Substitutions in an Antibody Fv Designed Against a Glutaredoxin

The target was an actinomycete glutaredoxin, from a family of small thiol redox proteins.

Target sequence: MTAAHDTEPVRITVVDAPGCHFCEDAHEALAAMVRAGHRLEVRTIGVGSSEGRALVQRHRAALSPLVLVDGAFFSHGRLPKGKLLQLLESRPSAPAHATTAEA

Starting Fv: VH: EVQLQQSGPELVKPGASVKISCKASGYTFTLYDMNWMKQSPEKSLEWIGEIDPDDGETTDNQKFKAKATLTVDKSSSTAYMQLKSLTSEDSAVYYCARNGMRYWGQGTSVTVSS VL: DIVLTQSPASLAVSLGQRATISCRASESVELLGYQLLQWYQQKPGQPPKVLIYAASNLESGVPARFSGSGSGTDFSLNIHPVEEDDIAMYFCQQGKSPPFTFGGGTKLEIK

Co-folded model of the target and the binder:
């Protein structure tokens, strides 16, 4: 099966909590990735919402933020930026062009 | 165009230290971790470690933790690796490579001789 | 540490024929459906050049006669048809878990 979603943005779900420094860091990193040309669609869900609580329970998240990539568990706590970038670049249309020098 | 330009060859004596530079251009330096590799004639490539240029945090291969120190200078978009207490075992070509290891520097030859 | 075992260590192939290089990982290199396994070509005096990323994706500018396959722990690099320019060392590399590791290399020669 070809990676049929390789032309679509990667869907990132962030389940965050109030006053969470790691959550702020994650949002800043994701924003920087978008500015660098990575194709991301970021959705933020509060941990206090019914959907947020369900996701935390489903994925057994012990730390905030909980981050999902295309609906699958990726991390909780501090976002491992390098690991995420490697996943983003693992797609057939990975952003080699997005990392080309823009003057 | 992503480019990683490394400093030139080093010929050094045992016990000395050397600091290799890797100047990045063509991308947002602080977003992507920088990796360092060693390649000696008798061994495959070995990963030394990586540094997050945004905050200076490193992940080190335990084998190299006492040998190599990784740093960055954000203002010059340059990563550095210092190798200390050099022996003939450290004679190798050293590479920097951006996160994902799809973009590599040209290599820096270090020769340790008495 | 994830150990990558390449085979064969050297390979001699006639021009126009198929070369197949194996890389076996001591544990899965899969993350969220992505196989974090790269293939590199290295010619003397040059840095490694990526050919295949994520096990099967051809790097931009690399000829289509290179292909990669596999998942989990078993991976292959295929070169068909083999050309004179393909004389080089070939390495696999895993990006799943630090320390990131490389296979021992395969030397390709034309017989």
């Amino acid at each position: 099966m070809t990676a049929a979603h390789d032309t679509e943005p990667v869907r990132i779900t962030v389940v965050d909590a109030p006053g969470c420094h790691f959550c702020e860091d994650a949002h800043e990193a994701l924003a920087a990735m978008v500015r660098a040309g990575h194709r991301l669609e970021v959705r933020t869900i509060g941990v206090g919402s019914s959907e947020g609580r369900a996701l935390v329970q489903r994925h057994r998240a012990a730390l905030s933020p909980l981050v999902l990539v295309d609906g699958a568990f990726f991390s909780h706590g501090r976002l491992p930026k390098g690991k995420l970038l490697q996943l983003l670049e693992s797609r057939p249309s990975a952003p080699a062009h997005a990392t080309t020098a823009e003057a | 165009e992503v480019q990683l330009q490394q400093s030139g060859p080093e010929l050094v004596k045992p016990g000395a230290s050397v600091k290799i530079s890797c100047k990045a251009s063509g991308y947002t330096f602080t977003l992507y971790d920088m990796n360092w590799m060693k390649q000696s004639p008798e061994k495959s490539l070995e990963w030394i470690g990586e540094i997050d240029p945004d905050d200076g945090e490193t992940t080190d291969n335990q084998k190299f933790k006492a040998k190599a120190t990784l740093t960055v200078d954000k203002s010059s978009s340059t990563a550095y690796m210092q190798l200390k207490s050099l022996t003939s075992e450290d004679s190798a070509v050293y590479y920097c490579a951006r996160n994902g290891m799809r973009y590599w520097g040209q290599g820096t030859s270090v020769t340790v001789s008495s | 540490d994830i150990v990558l075992t390449q085979s064969p260590a050297s390979l001699a192939v006639s021009l126009g024929q198929r070369a197949t290089i194996s890389c076996r990982a001591s544990e899965s290199v899969e993350l969220l459906g992505y196989q974090l396994l790269q293939w590199y070509q290295q010619k003397p005096g040059q840095p490694p050049k990526v050919l295949i990323y994520a096990a099967s994706n051809l790097e931009s500018g690399v000829p289509a006669r290179f292909s990669g396959s596999g998942s989990g722990t078993d991976f292959s690099l295929n070169i068909h048809p083999v050309e004179e320019d393909d004389i080089a060392m070939y390495f696999c590399q895993q990006g799943k878990s630090p320390p990131f590791t490389f296979g021992g290399g395969t030397k390709l020669e034309i017989k």

The site comprised the helix spanning K81 to S90, a neighbouring helix bearing A32 and M33, and nearby strands and loops. Heavy- and light-chain residues carry the prefixes H: and L: and are numbered sequentially along each chain; unprefixed residues belong to the target. All structures and binding changes came from a model's predictions rather than from measurement. Each mutant was built on the working design, the best so far, and compared with it.

1. H:R98E replaced a CDR-H3 arginine that formed a salt bridge with E89. Relative to the working design, the mutant was predicted to bind far worse. It could not be placed reliably, plausibly because two carboxylates now faced each other.

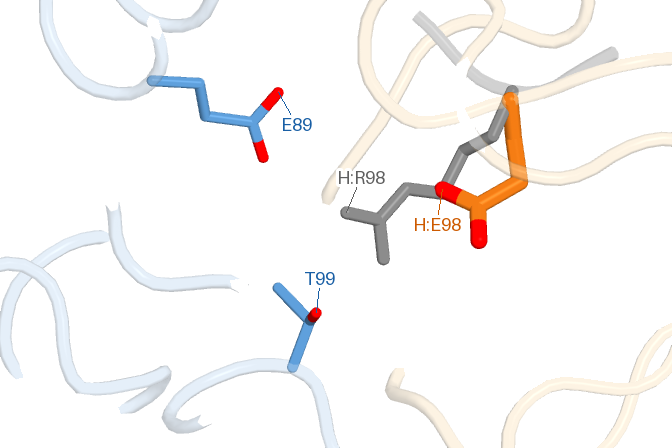
H:R98E near E89 and T99, with the old side chain gray, the new one orange and target residues blue. Here and below, any dashes link polar atoms that lie close in one sampled model; the description keeps to bonds found in a majority of the models.

2. H:R102N shortened another CDR-H3 arginine, which hydrogen-bonded to the E89 backbone. Predicted binding deteriorated sharply, and no dependable complex emerged. Asparagine probably lacked the reach or charge to serve here.

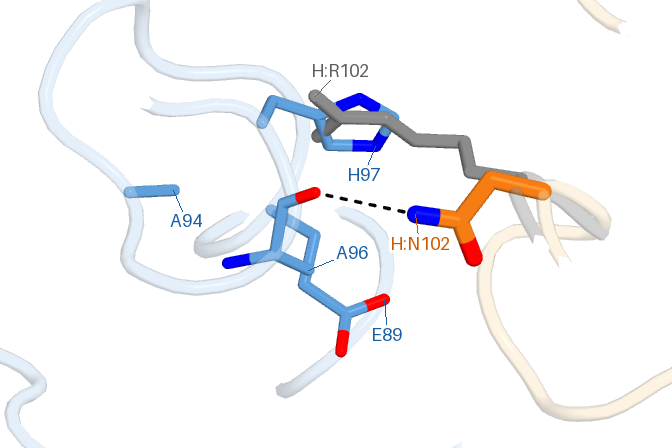
H:R102N with E89, A94, A96 and H97.

3. H:N99F altered a CDR-H3 asparagine that lay against G82 and hydrogen-bonded to its backbone. Following the substitution, the target was expected to be bound much more weakly. The binding mode became uncertain; a bulky ring unable to donate that bond may have fitted poorly against the helix.

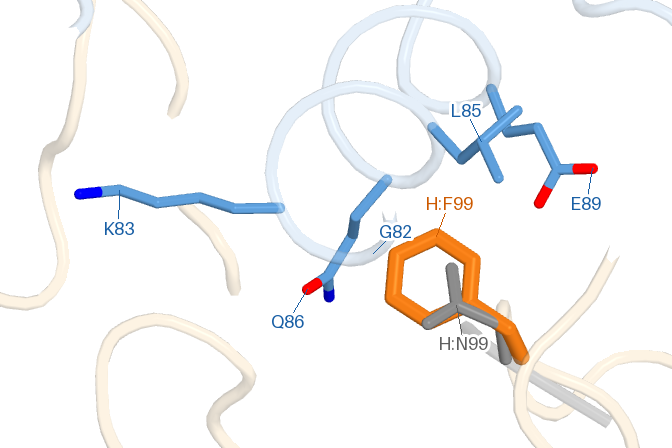
H:N99F with G82, L85 and Q86.

4. L:L31Y, L:Y34H and L:Y53H came together. In CDR-L1, L:L31 touched K83 and L87, and L:Y34 touched L87, S90 and R91. Framework residue L:Y53 contacted E89 and S90 and hydrogen-bonded to the R91 backbone. This mutant was predicted to bind far worse than the working design. It had no trustworthy orientation, and no single substitution could be blamed.

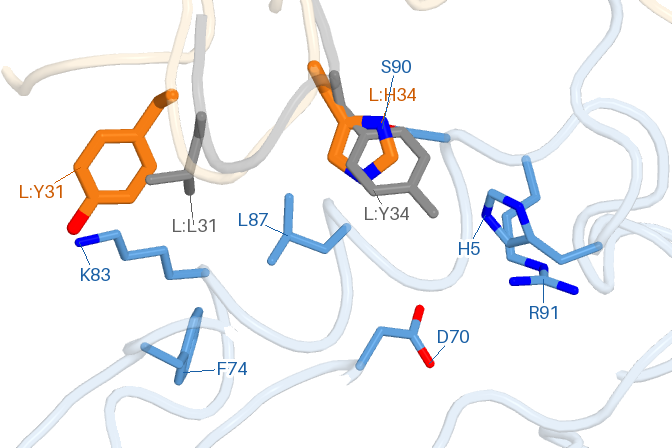
L:Y34H and L:L31Y with K83, L87, S90 and R91.

5. H:Y32F, L:Q38A and L:N57M each removed a polar group. H:Y32 hydrogen-bonded to H38 and touched L85, L:Q38 grazed Q86, and L:N57 bonded to the S90 backbone and touched P92. Computed binding fell steeply, leaving the complex ill-defined. Losing two hydrogen bonds was a plausible cause, although their contributions were not separated.

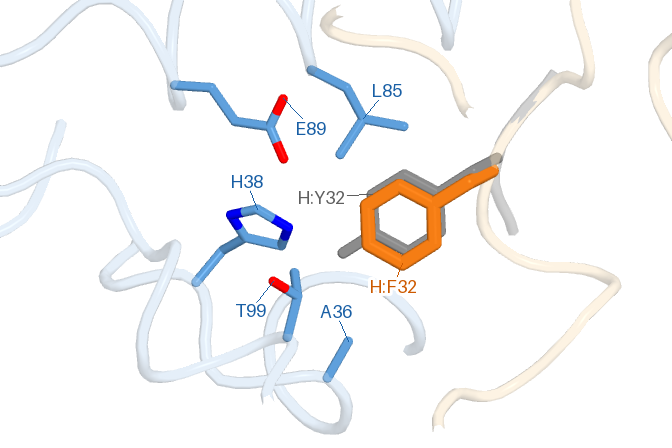
H:Y32F with A36, H38 and L85.

6. H:R98N put a neutral amide in place of the arginine paired with E89. The target was then expected to be held far less well, and no convincing arrangement was found. Since asparagine added no negative charge, repulsion alone seemed insufficient to explain this position's sensitivity.

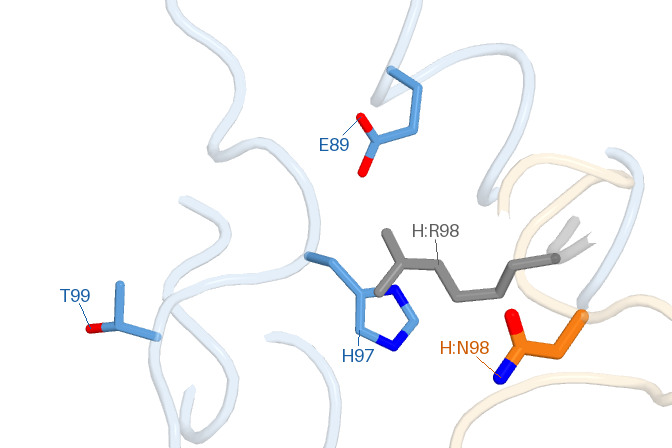
H:R98N with E89, H97 and T99.

7. H:R98H exchanged the same partner of E89 for histidine. Against the working design, predicted binding was far worse, again without a reliable placement. Histidine is short and mostly neutral, so all three replacements pointed to a need for a long, positive side chain.

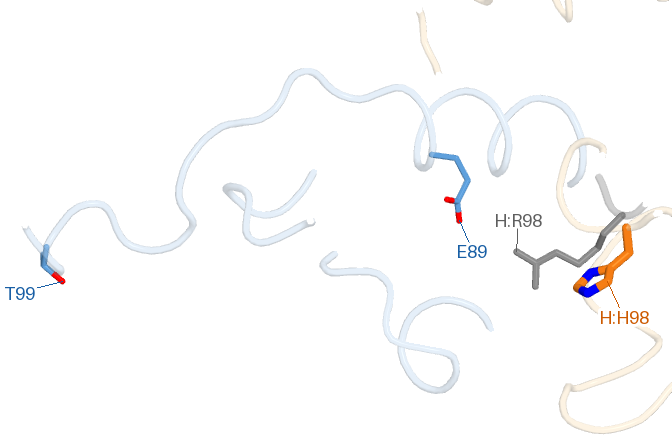
H:R98H with E89 and T99.

8. H:R102Q substituted glutamine for the arginine bonded to the E89 backbone. Modelled binding dropped greatly, and the orientation was unresolved. A longer amide than asparagine did not suffice, suggesting that arginine's charge or full length mattered.

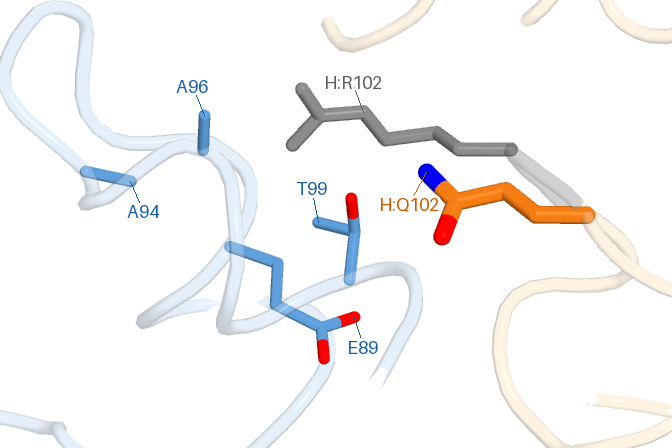
H:R102Q with E89, A94 and A96.

9. H:Y103D changed a CDR-H3 tyrosine that made no consistent contact with the target. Afterwards, the target was predicted to be bound much more poorly, with no settled geometry. Direct contacts did not explain this; aspartate may have disturbed the loop or its neighbouring arginines.

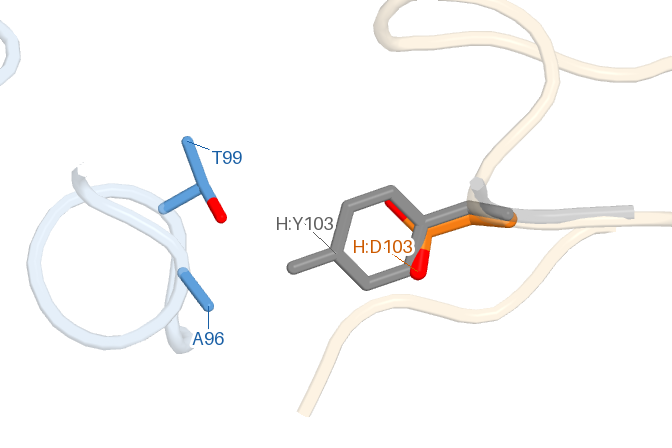
H:Y103D with A96 and T99.

10. L:Y34N removed the ring resting on L87, S90 and R91. The mutant was expected to bind far worse than the working design and could not be positioned with confidence. A small amide probably could not cover the same surface, particularly nonpolar L87.

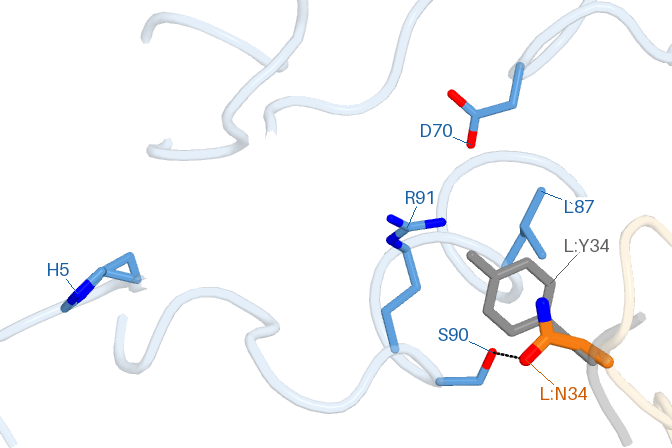
L:Y34N with L87, S90 and R91.

11. L:L36N replaced a CDR-L1 leucine lying against Q86. Predicted binding deteriorated severely, and no credible complex resulted. Although glutamine has a polar tip, its methylene groups can pack against nonpolar partners, which may have made leucine the better neighbour.

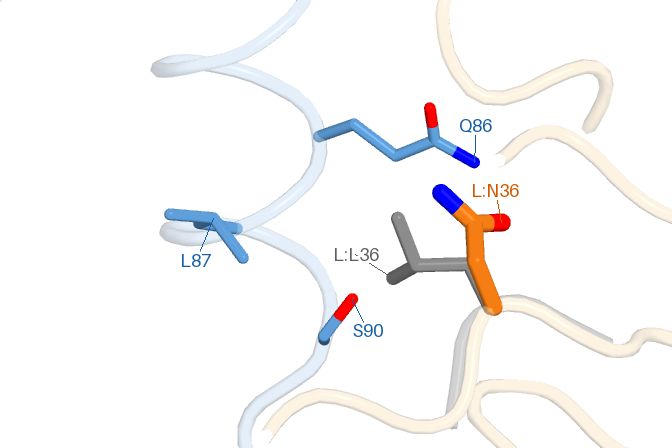
L:L36N with Q86, L87 and S90.

12. L:G95L added a side chain to a CDR-L3 glycine that only brushed Q86. Following the substitution, the target was predicted to be bound better. The leucine packed against Q86, probably filling space that glycine had left empty. This mutant became the working design.

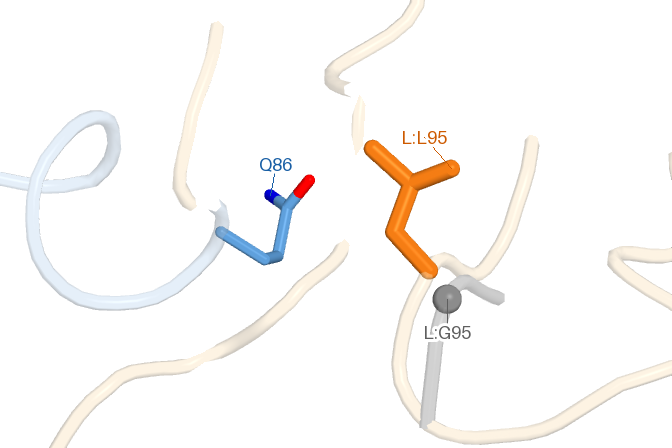
L:G95L with Q86.

13. L:L32I moved the branch point of a CDR-L1 side chain touching V69 and L87. Relative to the new working design, the mutant was expected to bind worse. Isoleucine met A72 and F74 instead, while L:L36 and L:L95 both lost contact with Q86. In this setting, its shape apparently shifted the light chain's fit, and the substitution was not retained.

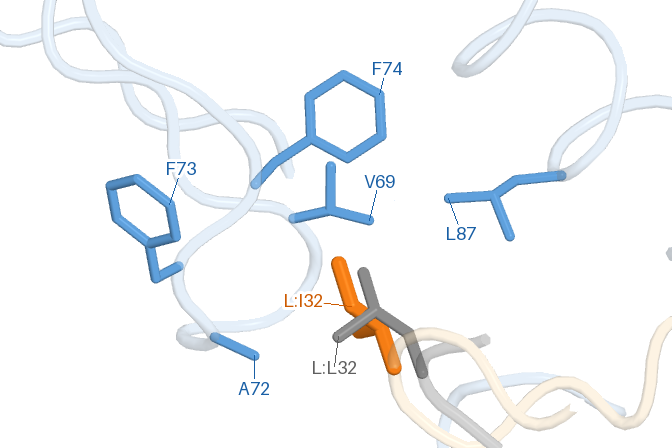
L:L32I with V69, A72, F74 and L87.

14. H:N99E introduced an acid where asparagine touched G82 and bonded to its backbone. Computed binding declined drastically, and the placement became doubtful. Like phenylalanine, glutamate is larger than asparagine and, when charged, cannot donate a side-chain hydrogen bond; either feature could have been responsible.

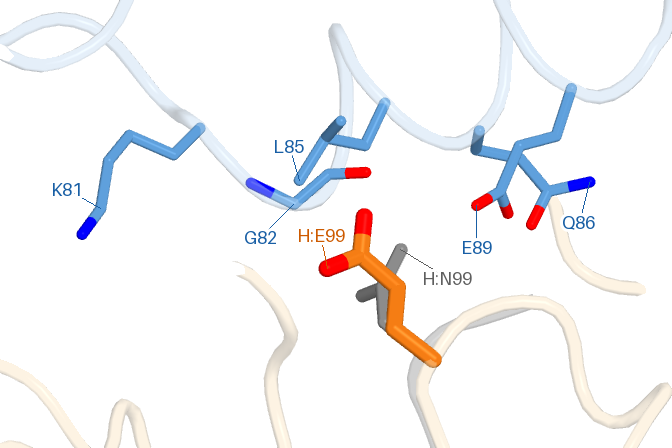
H:N99E with K81, G82 and L85.

15. H:L31I, L:L31P and L:Y34F were combined. H:L31, in CDR-H1, contacted A32, M33 and L85; L:L31 contacted K83 and L87; and L:Y34 contacted A3, L87, S90 and R91. With these changes, the target was expected to be bound far more weakly, and no clear binding mode remained. Proline may have distorted CDR-L1, but the individual effects were unknown.

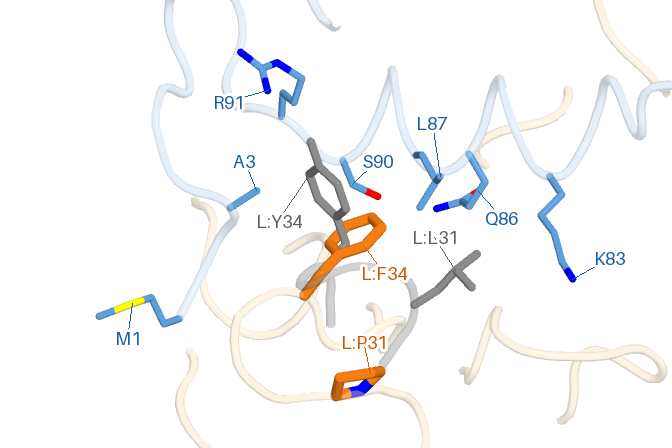
L:Y34F and L:L31P with K83, L87, S90 and R91.

16. H:L31V, L:G33F and L:A54N altered the leucine on A32, M33 and L85, a glycine skimming M1, and a CDR-L2 alanine on S90. The mutant was predicted to bind about as well as the working design. Valine traded M33 for A36, which H:Y32 also reached; asparagine stayed on S90, and phenylalanine found no lasting partner. Hydrogen bonds from H:N99 to G82 and L:Y53 to S93 disappeared, as did the contact of L:L36 with Q86. Gains and losses may have cancelled, and the working design was unchanged.

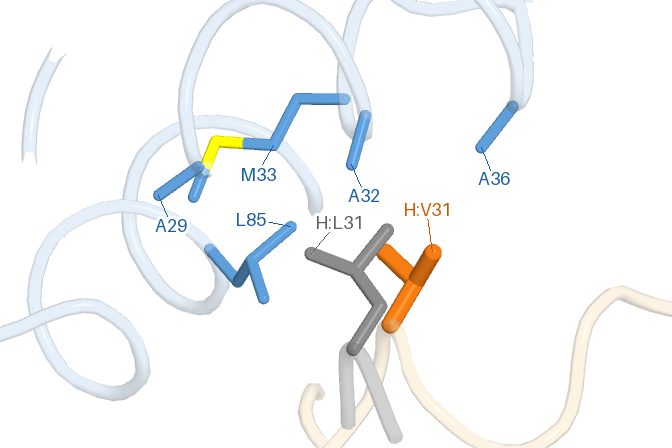
H:L31V with A32, M33, A36 and L85.

17. L:L32I, L:Y53K and L:S56I were introduced together. L:L32 touched V69 and L87; L:Y53 by now lay on S90 and P92 and bonded to the S93 backbone; L:S56 had no persistent contact. Predicted binding improved, and all three substitutions were kept. Isoleucine at L:32 retained V69 and L87 and added A72. Lysine touched S90 and bonded to the R91 backbone, while L:I56 remained uninvolved. H:R102 exchanged its backbone bond to E89 for packing against that residue; L:Y34 left S90, and L:L36 left Q86. Since L:L32I alone had been unfavorable, the gain presumably depended on one or both accompanying substitutions.

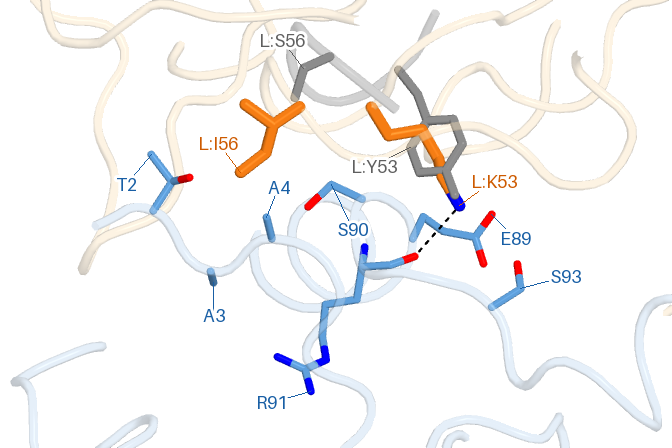
L:Y53K and L:S56I with E89, S90, R91 and S93.

Mutant 17 was the best design overall, carrying L:L32I, L:Y53K, L:S56I and L:G95L. It was predicted to bind far better than the starting Fv, with a confidently modelled interface.

Final Fv: VH: EVQLQQSGPELVKPGASVKISCKASGYTFTLYDMNWMKQSPEKSLEWIGEIDPDDGETTDNQKFKAKATLTVDKSSSTAYMQLKSLTSEDSAVYYCARNGMRYWGQGTSVTVSS VL: DIVLTQSPASLAVSLGQRATISCRASESVELIGYQLLQWYQQKPGQPPKVLIKAAINLESGVPARFSGSGSGTDFSLNIHPVEEDDIAMYFCQQLKSPPFTFGGGTKLEIK

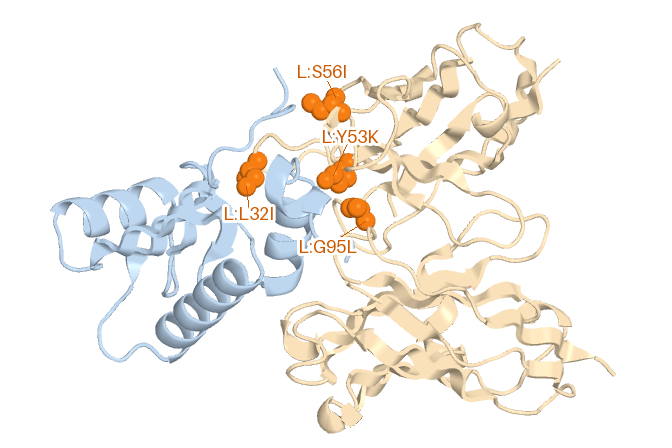
The final complex, with the target pale blue, the binder pale orange and side chains differing from the start as orange spheres.

The predictions favored a binder that met the K81 to S90 helix with both charge and close packing. E89 called for arginines at H:98 and H:102, both of which formed salt bridges with it in the final model. Q86 favored leucine over glycine at L:95 and was also contacted by L:F100. Around L87, the preferred surface was largely nonpolar, with L:L31, an aliphatic residue at L:32 and tyrosine at L:34.

At the edges, H:L31 and H:Y32 covered L85, H:D54 and H:D55 paired with K81 and R78, and L:K53 and L:N57 bonded to the backbone at R91 and S90, although none was tested alone. The predictions argued against shortening or neutralizing either arginine, placing small amides at L:34 or L:36, putting an acid at H:103, or replacing H:N99 with a ring or an acid, even though some of these positions made no steady contact in the final model.